Editing a minibinder against UPF0235 protein CL879_11825

The surface this binder covers spans several strands of the target, a short acidic loop and one side of a helix near the end of the chain. The target is UPF0235 protein CL879_11825, from Chloroflexota, and the binder is a 77-residue minibinder. Every structure and binding outcome here comes from computation, with no experiment behind it.

Target sequence: MDLQIRVIPKAKRNSIEIGDDGLFKVRVTAVPARGKANDAVIALLSKLIGVPKRDIKIVRGHSARNKLVRVEGATAKQVIEKLSSD

Starting binder: DERERRRRIAAALAAAEPSQVEAFLRRRGSISPDMRVMPVRLGESGARQFAVSRDDSQIRFLTYSEQVAFYEDLRRQ

Co-folded model of the target and the binder:
């Protein structure tokens, strides 16, 4: 399943919320350089959704704030349920 | 004030059934027939929102503009 996200790097803490633009707004403390923000996004989503990092891939927007992220082994409903139950 | 307007819109969305939101989006042509609307709340203190997904494979949420439009549509009925 695919998630549309907007990444905010260099944040004070890791978090996820719904943005006014209809995307997941994902804050990570990592800097944007050299894939560190992308690695942090994958780690955060892996932790929150409960799937291995290998099942989470950025499939579009590797260098952009707006990214398309593919999550294998989970449905959209399962992802929303996991993110809602924190 | 903008905070109060957001509260009023959030309250209307919190009281809405997913089917009402879905019907609204279909009337304005904002979703295709294979899309579904489901409720969501991120975090324990998050406001109730709505997700739009195609065959449980893609997710977006209502934009604020869509939320405003839904609220205004309810008031005209």
């Amino acid at each position: 399943m695919d998630l549309q996200i907007r990444v905010i790097p260099k944040a004070k803490r890791n978090s996820i919320e719904i943005g006014d633009d209809g995307l997941f707004k994902v804050r990570v403390t990592a800097v944007p350089a050299r894939g560190k923000a992308n690695d942090a996004v994958i780690a955060l989503l892996s932790k929150l959704i409960g799937v291995p990092k290998r099942d989470i891939k950025i499939v579009r927007g590797h260098s952009a704030r707006n990214k398309l992220v593919r999550v294998e082994g989970a449905t959209a409903k399962q992802v929303i349920e996991k993110l809602s139950s924190d | 004030d903008e905070r109060e307007r957001r509260r009023r819109i959030a309250a209307a969305l919190a009281a809405a059934e997913p089917s009402q939101v879905e019907a609204f989006l279909r009337r304005r042509g904002s979703i295709s027939p294979d899309m579904r609307v489901m409720p969501v709340r991120l975090g324990e203190s998050g406001a109730r929102q709505f997700a739009v997904s195609r065959d449980d494979s893609q997710i977006r949420f209502l934009t604020y503009s869509e939320q405003v439009a839904f609220y205004e549509d309810l008031r005209r009925q």

Each step edits the current lead, the best design up to that point. Edited positions always belong to the binder.

Q: Step 1 makes G43S at a loop glycine that grazes target L83. What happens?

A: Predicted binding is about the same, so the lead stays. S43 finds no lasting contact with the target.

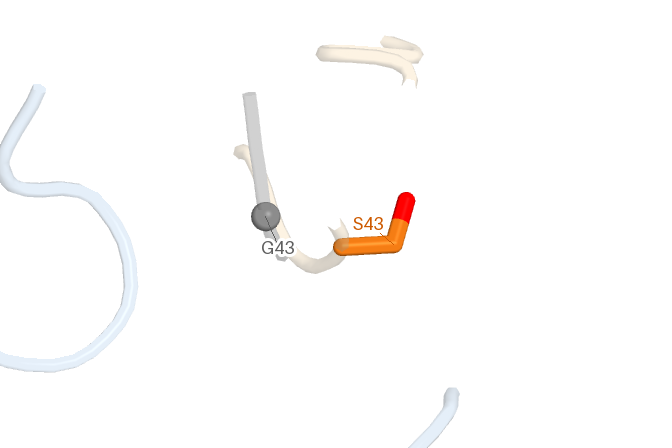
G43S, with no target residue near enough to draw; close-ups show old side chains in gray, new ones in orange and target residues in blue. The close-ups each come from a single predicted structure, whose polar contacts are dashed; only those that persist from model to model count as bonds in the text.

Q: Step 2 tries G43N at the same glycine beside target L83. How does asparagine fare?

A: It ties with the current lead in silico and is set aside. N43 reaches target D86, but that contact apparently adds little.

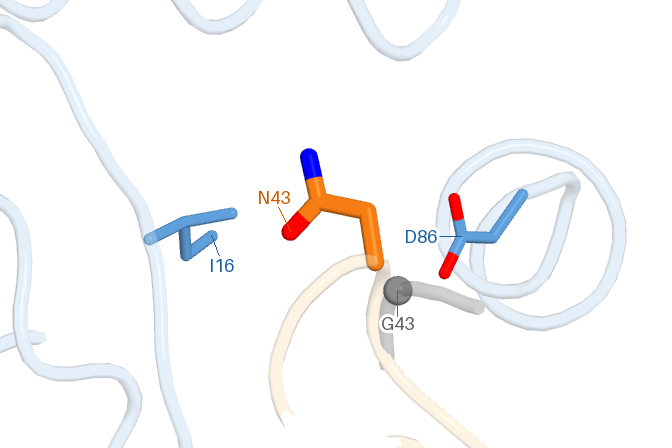
G43N with target I16 and D86.

Q: Step 3 makes R60Y in the third strand, where arginine only brushes target G22. Does a ring matter here?

A: The prediction hardly moves, and the edit is dropped. Y60 also just brushes G22, which suggests that this side chain lies outside the main interface.

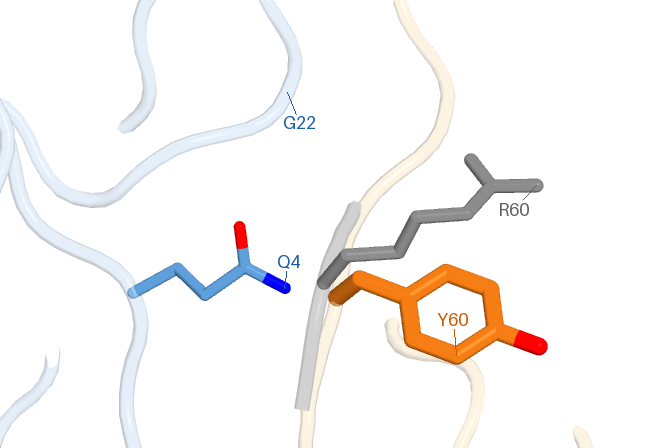
R60Y with target Q4 and G22.

Q: Step 4 combines V40A, L42A, A51I and L62A. V40 and A51 rest on target I80, L42 meets target E17, I18, F24 and L83, and L62 grazes target G22. What follows?

A: The variant is predicted to bind more weakly and is discarded. It cannot be placed reliably on the target, so its contacts are unknown. Trimming V40 and L42 may remove nonpolar packing, and I51 may crowd the helix, but no single edit can be blamed.

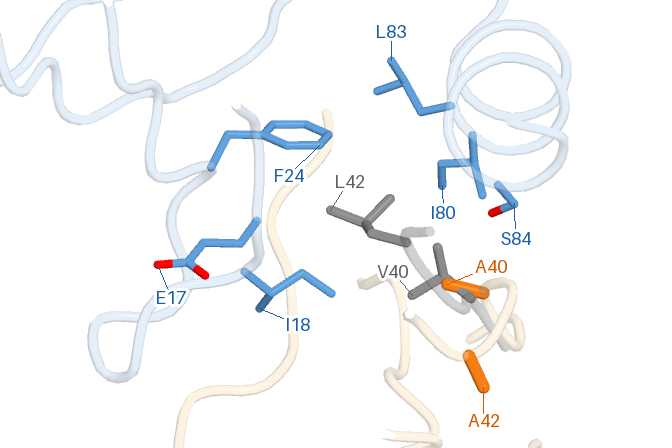
L42A and V40A, overlaid on the current lead, with target E17, I18, F24, I80 and L83.

Q: Step 5 brings R6M, S57N, F61R and L62I. R6 forms a salt bridge with target D20, S57 shares a backbone hydrogen bond with target D2, and L62 grazes target G22. F61 lies against target I18, G22, L23 and F24, with a backbone bond to G22. How does this set do?

A: It underperforms in silico by a wide margin and is dropped. No dependable binding geometry emerges. A charge in the largely nonpolar site of F61 is a plausible cause, as is the loss of the salt bridge.

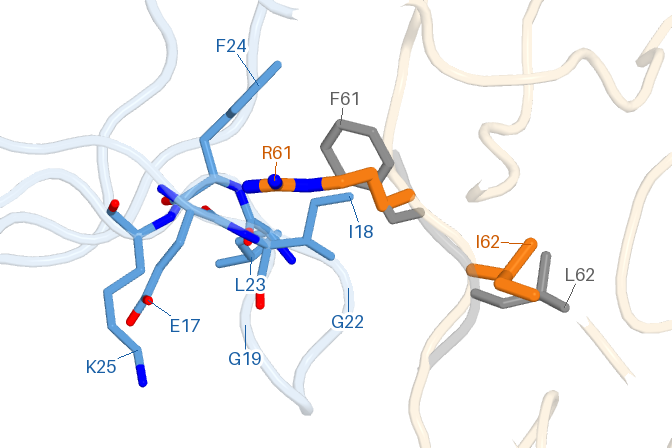
F61R and L62I, overlaid on the current lead, with target I18, G22, L23 and F24.

Q: Step 6 makes I59T in the third strand, where isoleucine contacts target M1, L3, A76 and I80. What does threonine do?

A: Binding is predicted to be weaker, so I59 stays. T59 keeps I80, and it and binder Q58 form backbone bonds with target D2 and Q4. However, binder M38 loses target I80, and binder L42 loses target E17 and F24. The added hydrogen bonds seem not to repay the lost packing.

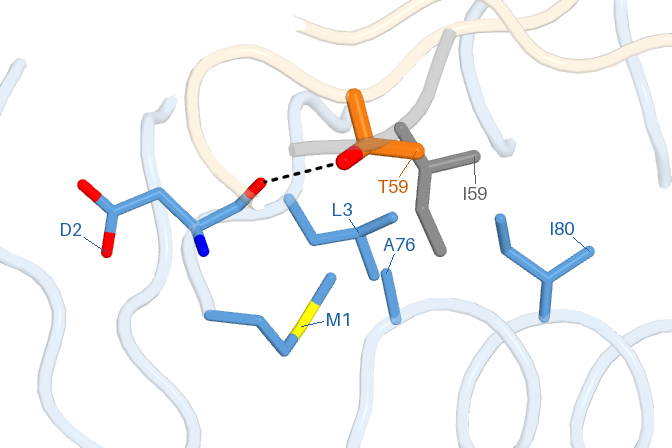
I59T with target M1, D2, L3, A76 and I80.

Q: Step 7 combines M38F, S57L, Q58W and R60L. M38 rests on target I80, S57 bonds to the backbone of target D2, Q58 skims target D2 and A76, and R60 skims target G22. What is the effect?

A: Predicted binding is essentially unchanged, and none of the edits is kept. F38 and L57 preserve the old contacts, while W58 lies against target D2 and L60 against target Q4. Those last partners are polar, which may be why the extra nonpolar bulk brings no net gain.

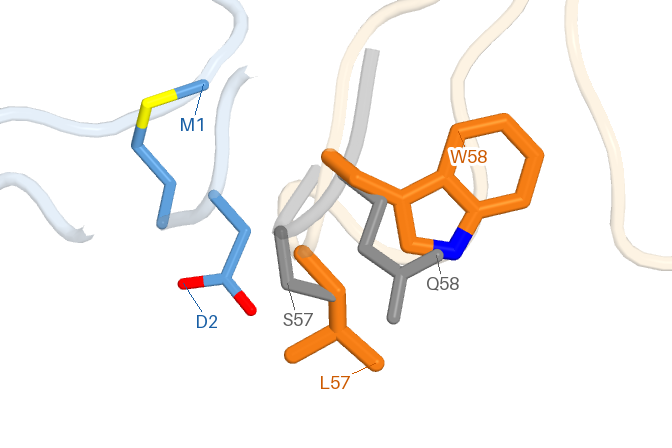
S57L and Q58W with target M1 and D2.

Q: Step 8 makes F61W alone, at the third-strand phenylalanine among target I18, G22, L23 and F24. How does a larger ring fare?

A: Tryptophan underperforms in silico, and F61 stays. The model settles on no trustworthy placement. The site probably selects for shape as well as nonpolar character.

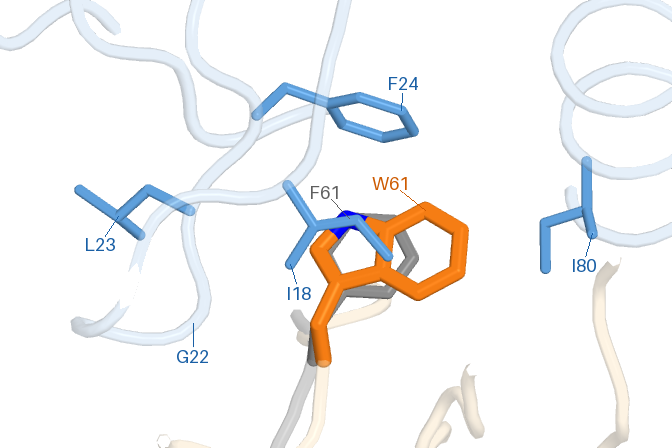
F61W with target I18, G22, L23, F24 and I80.

Q: Step 9 makes M38H in the first strand, where methionine leans on target I80. What does histidine do?

A: This design is predicted to bind more tightly and becomes the current lead. H38 still meets I80, but its neighbors adjust: P39 gains a backbone hydrogen bond to target S84, V40 moves from target I80 to L83, and R41 bonds to the backbone of L83. Binder L42 loses target L83, and I59 loses target M1. The gain may come from how the whole strand now sits along the target helix.

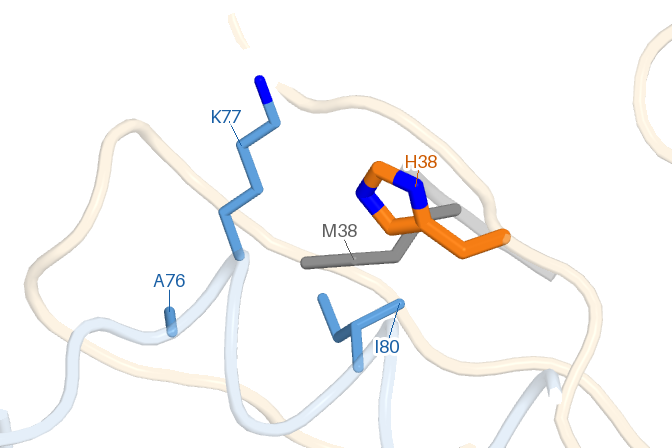
M38H with target A76, K77 and I80.

Q: Step 10 combines S53I, S57H, F61Y and T63R. S53 grazes target I80, S57 bonds to target D2, and T63 contacts target D21. F61 occupies its usual site, which now includes target L83. What results?

A: The variant is predicted to bind far more weakly and is discarded. Its position on the target is uncertain. A tyrosine hydroxyl may suit the nonpolar site poorly, though the other edits could contribute.

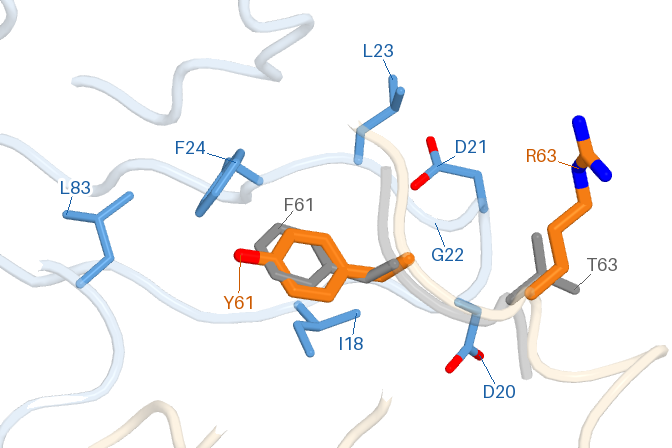
F61Y and T63R with target I18, D20, D21, G22, F24 and L83.

Q: Step 11 makes Q58F in the third strand, where glutamine makes only glancing contact with target D2 and A76. What changes?

A: The edit outperforms the current lead in silico and is carried forward with H38. F58 nestles against target L3, F24 and I80. Binder D56 loses target T75, S57 loses its bond to target D2, and I59 loses target L3. Covering this nonpolar cluster probably outweighs those losses. The tryptophan of step 7, in a different background, met D2 instead.

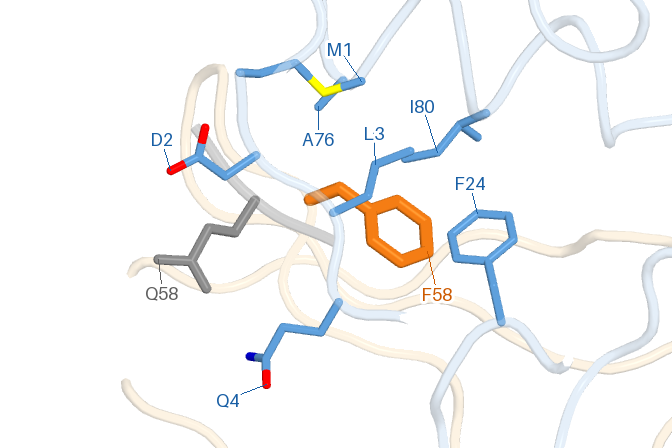
Q58F with target D2, L3, F24, A76 and I80.

Q: Step 12 brings V40S, R41F, L42F and Q49I. V40 contacts target L83, and R41 bonds to its backbone. L42 now meets target I16, E17, I18, F24 and L48, while Q49 rests on target I18. How do these edits fare?

A: Predicted binding is much weaker, so the lead stands. The binder shifts: S40 only grazes target I80, F41 meets target E81, I49 keeps I18, and F42 has no stable partner. H38 also loses target I80, and F58 loses target F24. Disruption of the first strand's fit is a likely cause, though no edit is isolated.

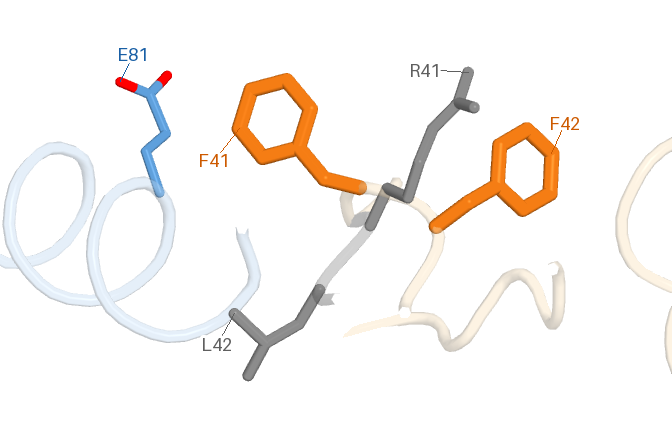
L42F and R41F, with the two binders overlaid, beside target E81.

Q: Step 13 combines I9V in the first helix, E44P in a loop, and A47E and Q49G in the second strand. Only Q49 has a consistent partner, target I18. What happens?

A: The set is predicted to bind more tightly, and all four edits join the lead. P44 lies against target E17, and binder G43 gains a backbone bond with target I16. E47 and G49 just skim I18, and V9 has no lasting contact. Proline may hold the loop in a shape that pairs with the target strand, but the credit belongs to the group.

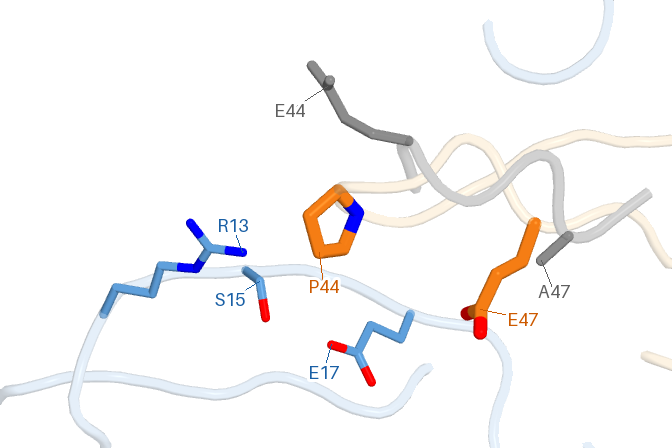
E44P and A47E with target R13, S15 and E17.

Q: Step 14 makes P39K, L42F, F58L and F61V. P39 bonds through its backbone to target S84, while L42, F58 and F61 surround target F24 and its neighbors. What is the result?

A: In silico the variant underperforms badly, and it is dropped. K39 only brushes target I80, R41 trades its bond with target L83 for one with S84, and P44 loses target E17. Yet F42, L58 and V61 all keep broad contact, including with F24, so the contacts do not explain the size of the loss.

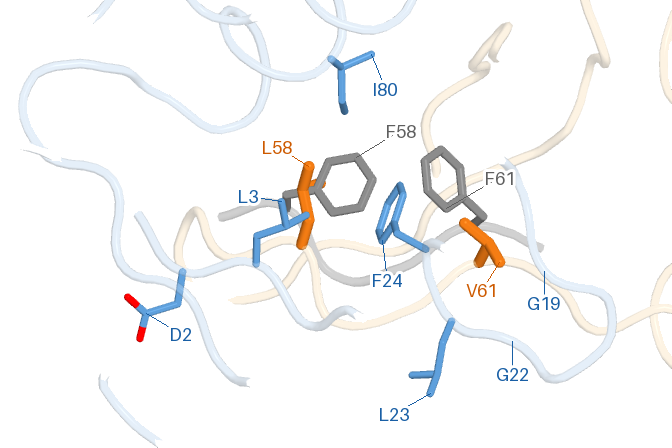
F58L and F61V with target D2, L3, G22, L23, F24 and I80.

Q: Step 15 makes R41N in the first strand, where arginine shares a backbone bond with target L83. Does the side chain matter?

A: The two designs are about level in silico, so R41 remains. N41 keeps the bond and reaches target D86, while P44 loses target E17. A bond made by the backbone can probably survive such a swap.

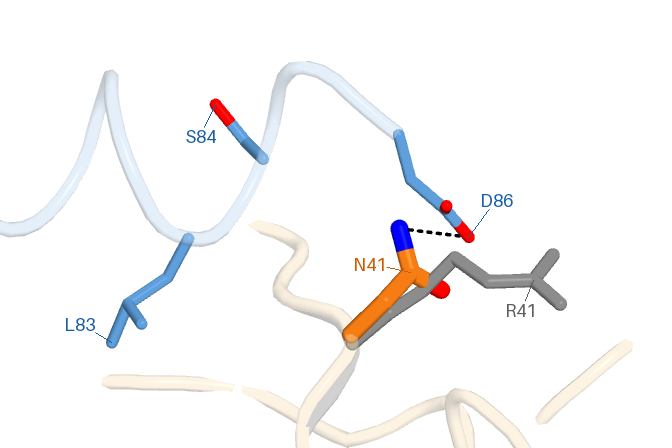
R41N with target L83, S84 and D86.

Q: Step 16 makes R60G at the arginine that skims target G22. What does removing the side chain do?

A: Predicted binding holds steady, and the lead is unchanged. G60 still skims G22. As with tyrosine, the side chain here seems to contribute little.

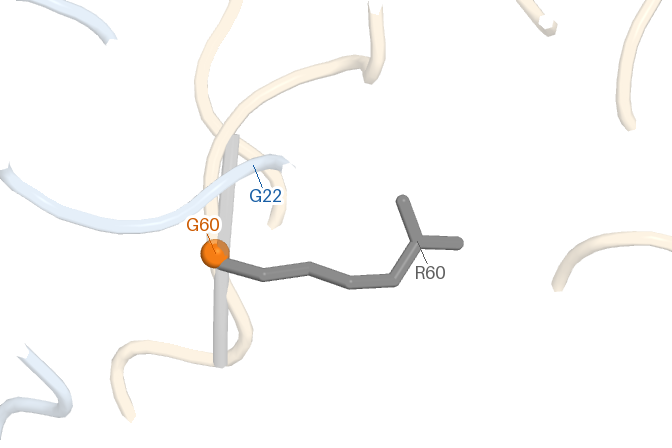
R60G with target G22.

The best design is the lead from step 13, carrying I9V, M38H, E44P, A47E, Q49G and Q58F. It is predicted to bind far more tightly than the start, and its interface is modelled with confidence.

Final binder: DERERRRRVAAALAAAEPSQVEAFLRRRGSISPDMRVHPVRLGPSGERGFAVSRDDSFIRFLTYSEQVAFYEDLRRQ

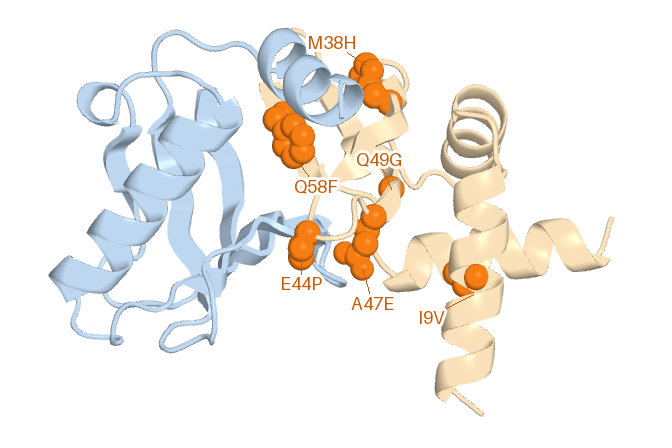
The final complex, with the target pale blue, the binder pale orange and side chains that differ from the start as orange spheres.

The predictions favor a nonpolar core around target F24, made of leucine at binder position 42 and phenylalanines at 58 and 61. Backbone hydrogen bonds frame it, joining binder P39, R41, G43, D56, F61 and Y64 to target S84, L83, I16, A76, G22 and D20, respectively. Histidine is preferred to methionine at 38, beside target I80. Proline at 44 is favored as part of a group, and the salt bridge from R6 to target D20 persists, though it is never tested alone.

Position 60 tolerates very different side chains, and 41 accepts asparagine, without predicted gain. The predictions argue against threonine at 59 and tryptophan at 61. Every variant that replaces L42 or F61 underperforms in silico, mostly alongside other edits, so the safer choice is to keep both as they are.